Q: The target is a bacterial DUF3768 domain-containing protein.

Target sequence: MHDENATQMAALNGQARRSFDGCRVVITQGIQALGEASISSVLSAVRQFDAFTCDNDPFGEQDFGQITHDGHSIFWKFDYYDLDFTMHSPDPSDPSVTARILTVMLAEEY

Starting minibinder sequence: SLNVDLDNPEEVMRAAVQLHLSQYGKGYIKLAGELYLLAEEIAREKGIELSERQRRAIRRGVESYRKHQAIHERFLEKEAQ

Predicted complex (target, then binder):
């Protein structure tokens, strides 16, 4: 169950990350402060991210990554809420009951 | 403005979602994850019977928090080397 769910999660997360479709992208204050050109470069790097390893993606869900931009360490991360934003999604592998949130932040903001 | 009824695990979970979606940055994303641990603890300590939906949400939120906290700590260890 976990391995099958992880494969489905990685597919949903990867599609959303590469397209910014099927998720809500949230950009924190630290990222916004970098300026529009840097924000655009960071988001492009997030969309192109493929450096998953056993250390940084041990469950294979492709829901977290780190990039470096202009000397800043940056995290991107998925979270899953119900459609009413009251608590965690009842089934993150089911888009019909999940609001998928992609947060882009400075590592120091975590 | 965390006006949260600590006798109500559902309010704690709702606060976690609001905290995550706020624009205020430092530490608040981590704190939002920690609120699921708090919801679990409150329910246990006070003997509150949770619905199946609430139990599932707490379990998933805690699992997500622990996973990402462990990954984050490994990242900080590598940066310090």
């Amino acid at each position: 169950m976990h391995d099958e769910n992880a494969t489905q999660m990685a597919a949903l997360n990867g599609q959303a990350r590469r397209s910014f479709d099927g998720c809500r992208v949230v950009i924190t204050q630290g990222i916004q402060a970098l300026g529009e050109a840097s924000i655009s470069s960071v988001l492009s790097a997030v969309r192109q991210f493929d450096a998953f390893t056993c250390d940084n993606d041990p469950f294979g869900e492709q829901d977290f990554g780190q990039i470096t931009h202009d000397g800043h360490s940056i995290f991107w991360k998925f979270d899953y809420y119900d459609l009413d934003f009251t608590m965690h999604s009842p089934d993150p592998s089911d888009p019909s009951v999940t609001a998928r949130i992609l947060t882009v932040m400075l590592a120091e903001e975590y | 403005s965390l006006n949260v009824d600590l006798d109500n695990p559902e309010e704690v979970m709702r606060a976690a979602v609001q905290l995550h979606l706020s624009q205020y940055g430092k530490g608040y994303i981590k704190l939002a994850g920690e609120l699921y641990l708090l919801a679990e603890e409150i329910a246990r300590e006070k003997g509150i019977e949770l619905s199946e939906r609430q139990r599932r949400a707490i379990r998933r939120g805690v699992e997500s928090y622990r996973k990402h906290q462990a990954i984050h700590e490994r990242f900080l260890e590598k940066e310090a080397q």

A: All structures and outcomes here are computed predictions, with no measurement behind them.

Q: What does H to L at position 20 of the binder do?

A: Predicted affinity falls. Binder H20, in helix 1, hydrogen-bonds to target Y81 and T103 and lies against D79, Y81 and I101. Leucine has no polar side-chain atoms and keeps only the contact with Y81, so the missing hydrogen bonds are a likely cost. The starting design remains the incumbent, the best so far, on which each edit is made.

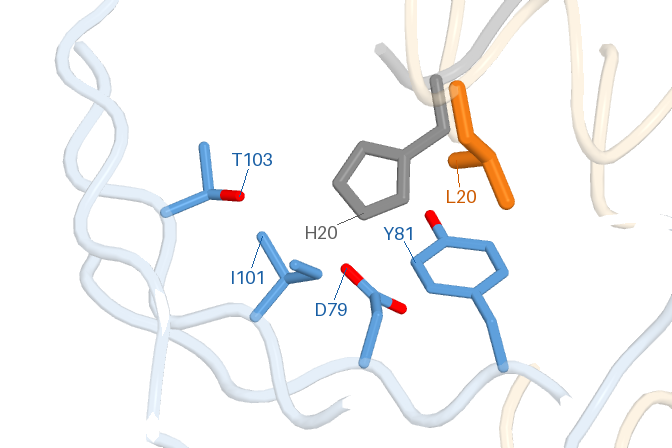
H to L at position 20, with the old side chain gray, the new one orange, and target D79, Y81, I101 and T103 blue. Throughout, dashed lines are the polar contacts of just the one model drawn; a bond that most other predictions lack is treated as absent in the text.

Q: And G to I at position 27?

A: It is predicted to destabilize the complex. Binder G27, in helix 2, shares a backbone hydrogen bond with target E109, whereas isoleucine only grazes that residue. A branched side chain may keep the two backbones apart.

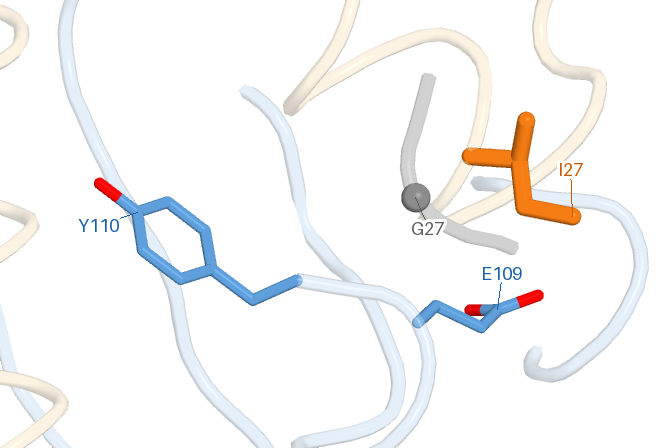
G to I at position 27, beside target E109 and Y110.

Q: What about H to L at position 20 together with S to Y at position 64?

A: Predicted affinity rises, and both edits enter the incumbent. Binder S64, in helix 3, hardly reaches target D79 and H88. Tyrosine spans the gap, hydrogen-bonding to target K77, D79 and the backbone of F78 while resting against D79, Y80 and H88. Binder L20 again gives up the histidine's hydrogen bonds. Since that edit alone is a predicted loss, the gain appears to come from the tyrosine.

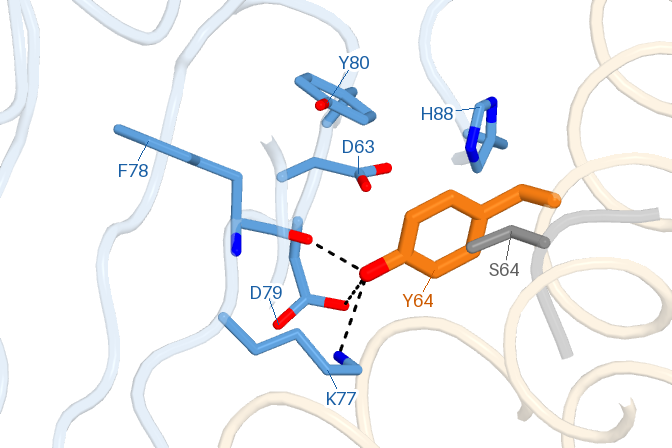
S to Y at position 64, among target D63, K77, F78, D79, Y80 and H88.

Q: How does a design with R to K at position 56 and A to T at position 57 fare?

A: It shows a large predicted loss. In the incumbent's helix 3, R56 touches target P90 and A57 touches target M87. The edited binder cannot be placed reliably, so there are no new contacts to interpret, and neither edit can be singled out.

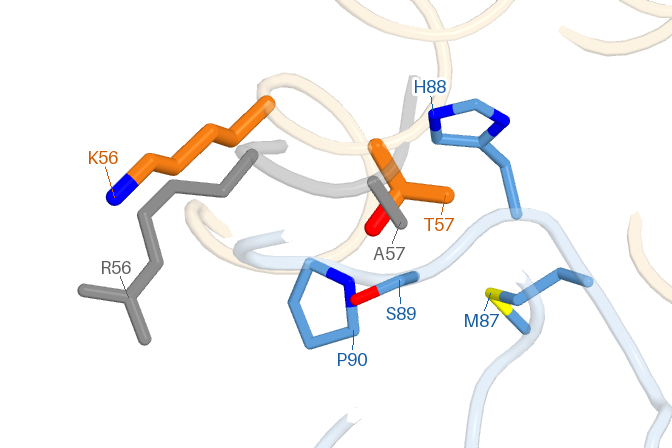
R to K at position 56 and A to T at position 57, near target M87, H88, S89 and P90.

Q: What happens with R to L at position 74?

A: Predicted affinity falls sharply. Binder R74, in helix 3, forms a salt bridge with target D55, hydrogen-bonds to the backbones of C54 and D55, and leans on P58. Leucine makes no lasting contact with the target, suggesting that this acidic loop suits a long, positively charged side chain.

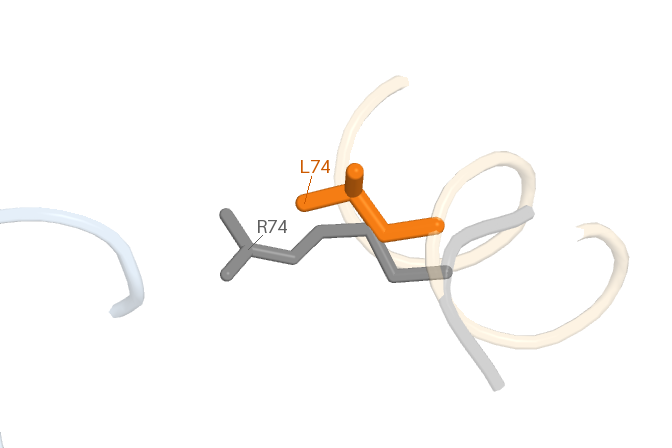
R to L at position 74, with the old binder laid onto the new pose and no target residue near enough to draw.

Q: And R to Y at position 56 with R to N at position 74?

A: The pair is predicted to destabilize the complex greatly. It replaces both the binder arginine that meets target P90 and the one that engages target C54, D55 and P58. No dependable bound arrangement emerges, leaving each edit's share unknown.

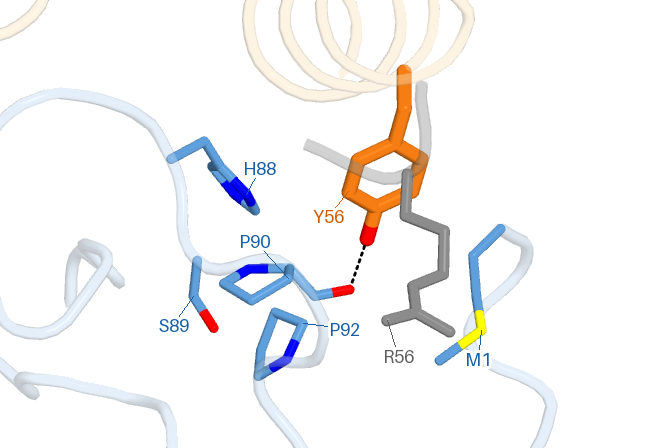
R to Y at position 56, with target M1, H88, S89, P90 and P92.

Q: What comes of F to I at position 75?

A: The result is a large predicted loss. Binder F75, in helix 3, sits against target Q66 and the target's own F75. Isoleucine meets target F64 instead, and binder I71 loses contact with target F59. The shifted packing may fit less well, though contacts also form elsewhere, so the cause is uncertain.

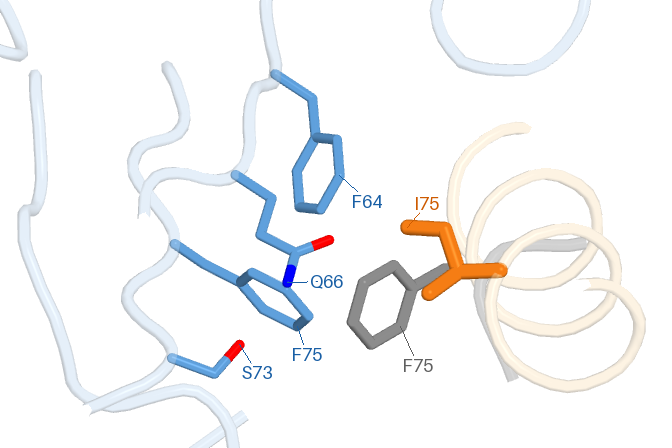
F to I at position 75, facing target F64, Q66, S73 and F75.

Q: How about M to L at position 13 with Y to E at position 64?

A: Predicted affinity falls a long way. Binder M13, in helix 1, rests on target M87, which leucine only brushes. Glutamate at binder position 64 still touches target Y80 and H88, but lacks the tyrosine's hydrogen bonds and brings negative charge near target E61 and D63. Repulsion is plausible, although this design does not separate the two edits.

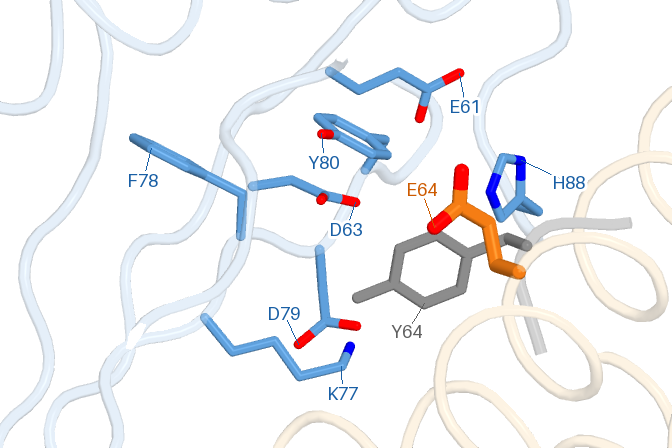
Y to E at position 64, with target E61, D63, K77, F78, D79, Y80 and H88.

Q: What does K to I at position 26 do?

A: It brings a large predicted gain, and I26 joins L20 and Y64 in the incumbent. Binder K26, in helix 2, scarcely meets target E109 and Y110, while isoleucine settles against Y110. A compact hydrophobic side chain probably suits that aromatic ring better than a flexible, charged one.

Other shifts may contribute. Binder H68 trades its hydrogen bond to target D63 for one to Y110 and gains contact with target F64. Binder A70 reaches target F59, and binder L20 leaves target Y81.

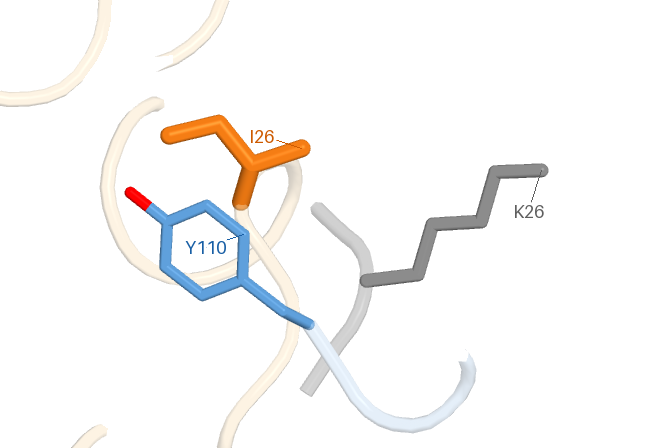
K to I at position 26, beside target Y110, with the old binder laid onto the new pose.

Q: And M to Y at position 13?

A: Predicted affinity falls steeply. Tyrosine touches target M87 just as methionine does, but neighbouring binder R14 loses its backbone hydrogen bond with target T86. The rigid ring may nudge helix 1 out of position along this loop.

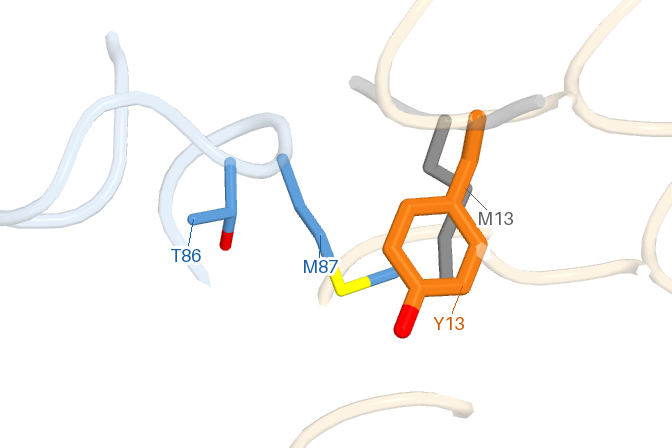
M to Y at position 13, next to target T86 and M87.

Q: What is the effect of V to F at position 17?

A: It is predicted to destabilize the complex strongly. Binder V17, in helix 1, nestles among target Y81, F85, T86 and M87. Phenylalanine keeps these and adds H88, but binder M13 loses target M87, and binder R14 and Y36 lose their hydrogen bonds to the target backbone. The larger residue seems to make room for itself at the expense of other contacts.

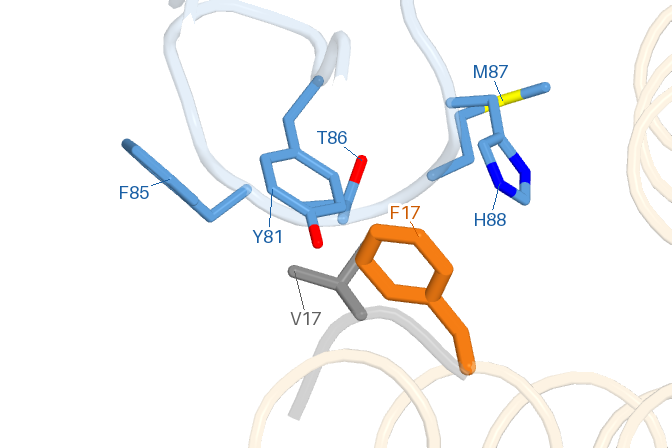
V to F at position 17, among target Y81, F85, T86, M87 and H88.

Q: What about F to V at position 75?

A: Predicted affinity is essentially unchanged, and the incumbent keeps phenylalanine. That ring now contacts target N56, F64, Q66 and F75. Valine retains only target F75, while binder R74 gains contact with target D55. An aromatic ring thus seems dispensable here. The contacts do not explain why valine is tolerated when isoleucine is not, and the two edits are made on different incumbents.

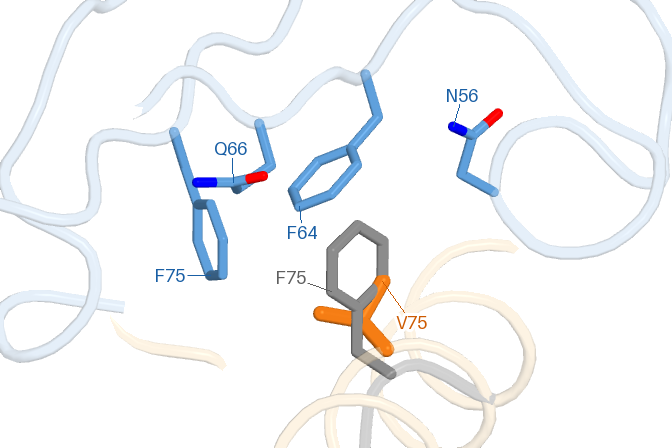
F to V at position 75, facing target N56, F64, Q66 and F75.

Q: How does Y to Q at position 64 turn out?

A: There is a large predicted loss. Glutamine preserves the hydrogen bond to the backbone of target F78 and the contact with Y80, but loses D79 and H88. Binder Y24 also parts from target T28 and T103. Because glutamine is neutral, avoiding negative charge appears insufficient, and tyrosine's ring and hydroxyl probably matter in themselves.

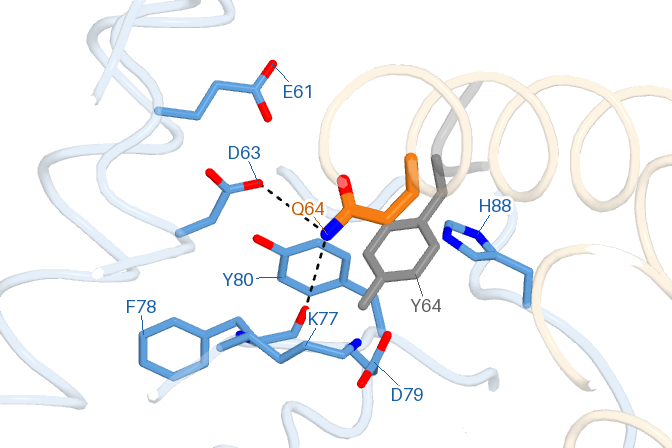
Y to Q at position 64, with target E61, D63, K77, F78, D79, Y80 and H88.

Q: And R to P at position 74?

A: Predicted affinity falls heavily. In this incumbent R74 just leans on target P58, and proline has no persistent partner. Proline also lacks the backbone hydrogen that a helix needs, so it may distort helix 3. Consistent with that, binder R60 loses target H88, and binder H68 loses target F64 and K77.

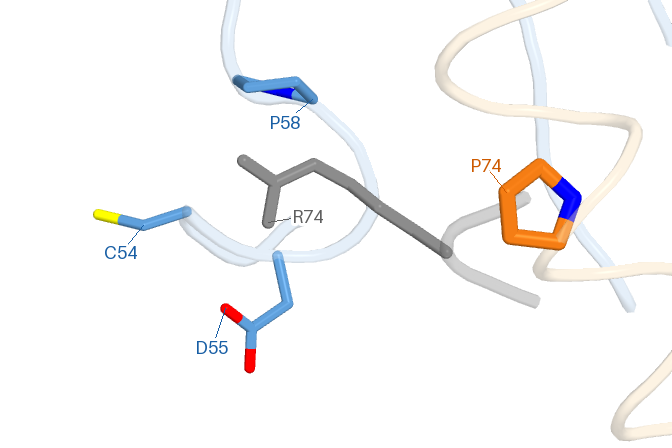
R to P at position 74, near target C54, D55 and P58.

Q: What follows from A to V at position 57?

A: The edit is predicted to destabilize the complex greatly. Alanine touches only target M87, while valine also reaches H88 and P90. However, the backbone hydrogen bond between binder R14 and target T86 disappears, as do the contacts of binder V17 with target F85 and binder R60 with target H88. Even a little extra bulk may crowd this loop.

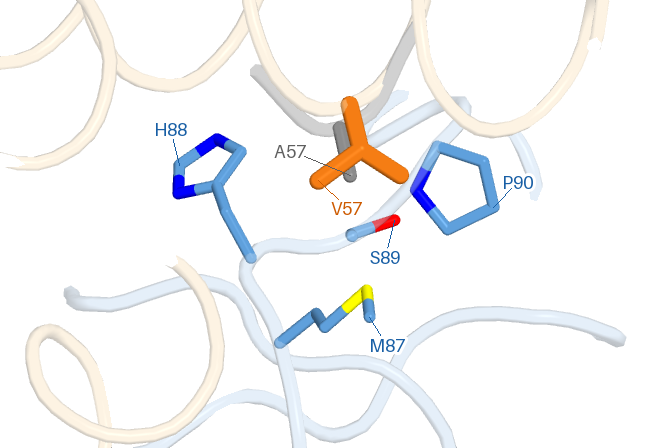
A to V at position 57, against target M87, H88, S89 and P90.

Q: What about Y to Q at position 36 with H to Y at position 68?

A: Together they give a large predicted loss. Binder Y36, in helix 2, lies against target H88 and hydrogen-bonds to its backbone. Binder H68, in helix 3, contacts target F64 and K77 and hydrogen-bonds to Y110. The new design's placement is too uncertain to describe, and either edit or both could be responsible.

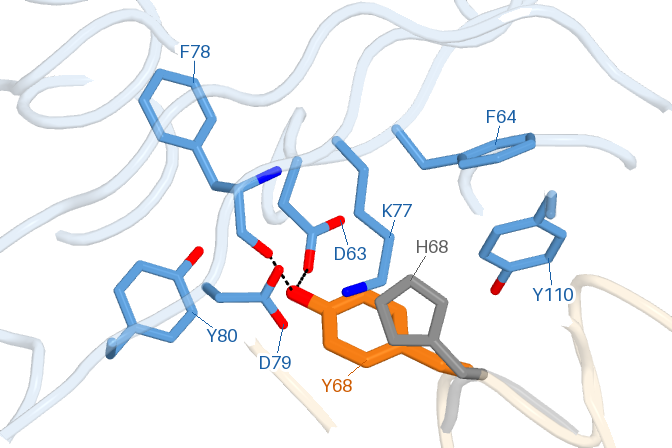
H to Y at position 68, among target D63, F64, K77, F78, D79, Y80 and Y110.

Q: What does R to Y at position 56 do by itself?

A: Predicted affinity falls. Both side chains rest on target P90, and the only contact lost is a distant salt bridge between binder K78 and target D55. The local contacts offer no clear explanation.

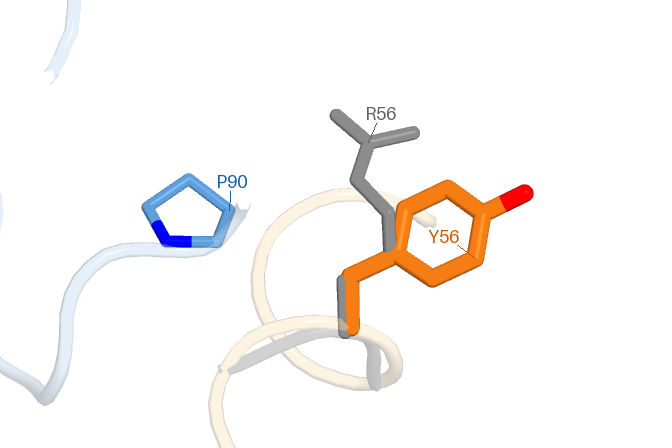
R to Y at position 56, beside target P90.

Q: And R to E at position 14 with K to Q at position 67?

A: This design has a large predicted loss. Binder R14, in helix 1, touches target T86 and bonds to it backbone to backbone. Binder K67, in helix 3, lies on target F59 and forms salt bridges with E61 and D63. Both edits make the binder more negative, which may suit this acidic target poorly, but the modelled complex is unreliable and their effects cannot be separated.

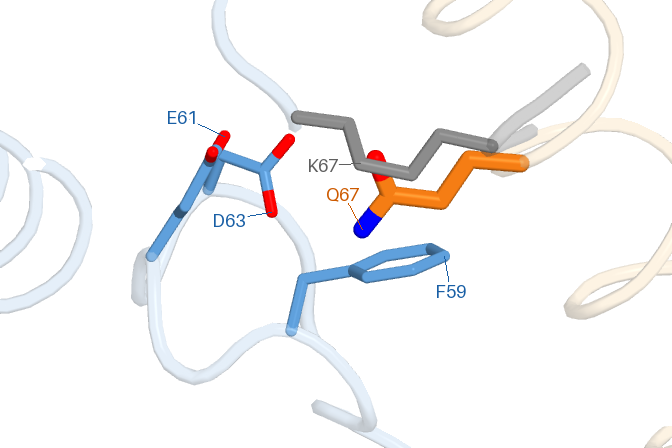
K to Q at position 67, near target F59, E61 and D63.

Q: Which design is best overall?

A: It is the incumbent carrying H to L at position 20, K to I at position 26 and S to Y at position 64. It shows a large predicted gain over the start, and its interface is modelled with confidence.

Its sequence: SLNVDLDNPEEVMRAAVQLLLSQYGIGYIKLAGELYLLAEEIAREKGIELSERQRRAIRRGVEYYRKHQAIHERFLEKEAQ

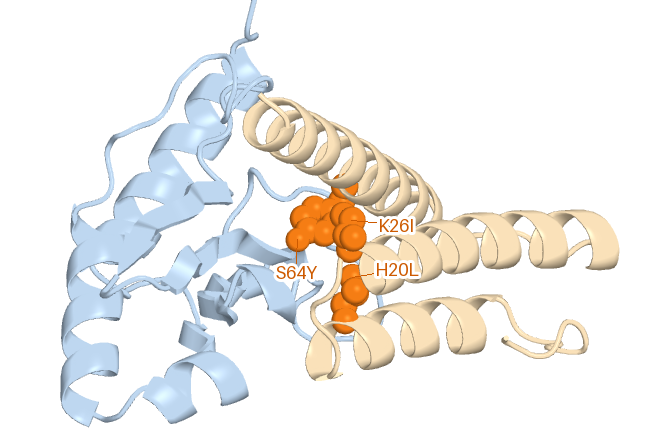
The whole final complex, with the target pale blue, the binder pale orange, and side chains that differ from the start as orange spheres.

Q: What does this target want from a binder?

A: The predictions favor tyrosine at binder position 64, reaching the target strand around F78 and D79, and a hydrophobic residue such as isoleucine at position 26, against target Y110. Binder L20 is carried along without evidence that it helps.

They also favor keeping binder M13, V17 and A57 around target M87, and arginine at binder positions 56 and 74, near target P90 and P58 respectively. Binder R14, Y36, K67 and H68 supply hydrogen bonds or salt bridges, though their importance is less certain because they are edited only in pairs. Binder position 75 accepts phenylalanine or valine, while isoleucine is a large predicted loss in an earlier incumbent.

The predictions disfavor glutamine or, probably, an acid at binder position 64, isoleucine in place of glycine at 27, and leucine or proline at 74. They also disfavor extra bulk at 13, 17 and 57, where each larger side chain keeps or adds contacts of its own, yet the binder loses its backbone hydrogen bond to target T86.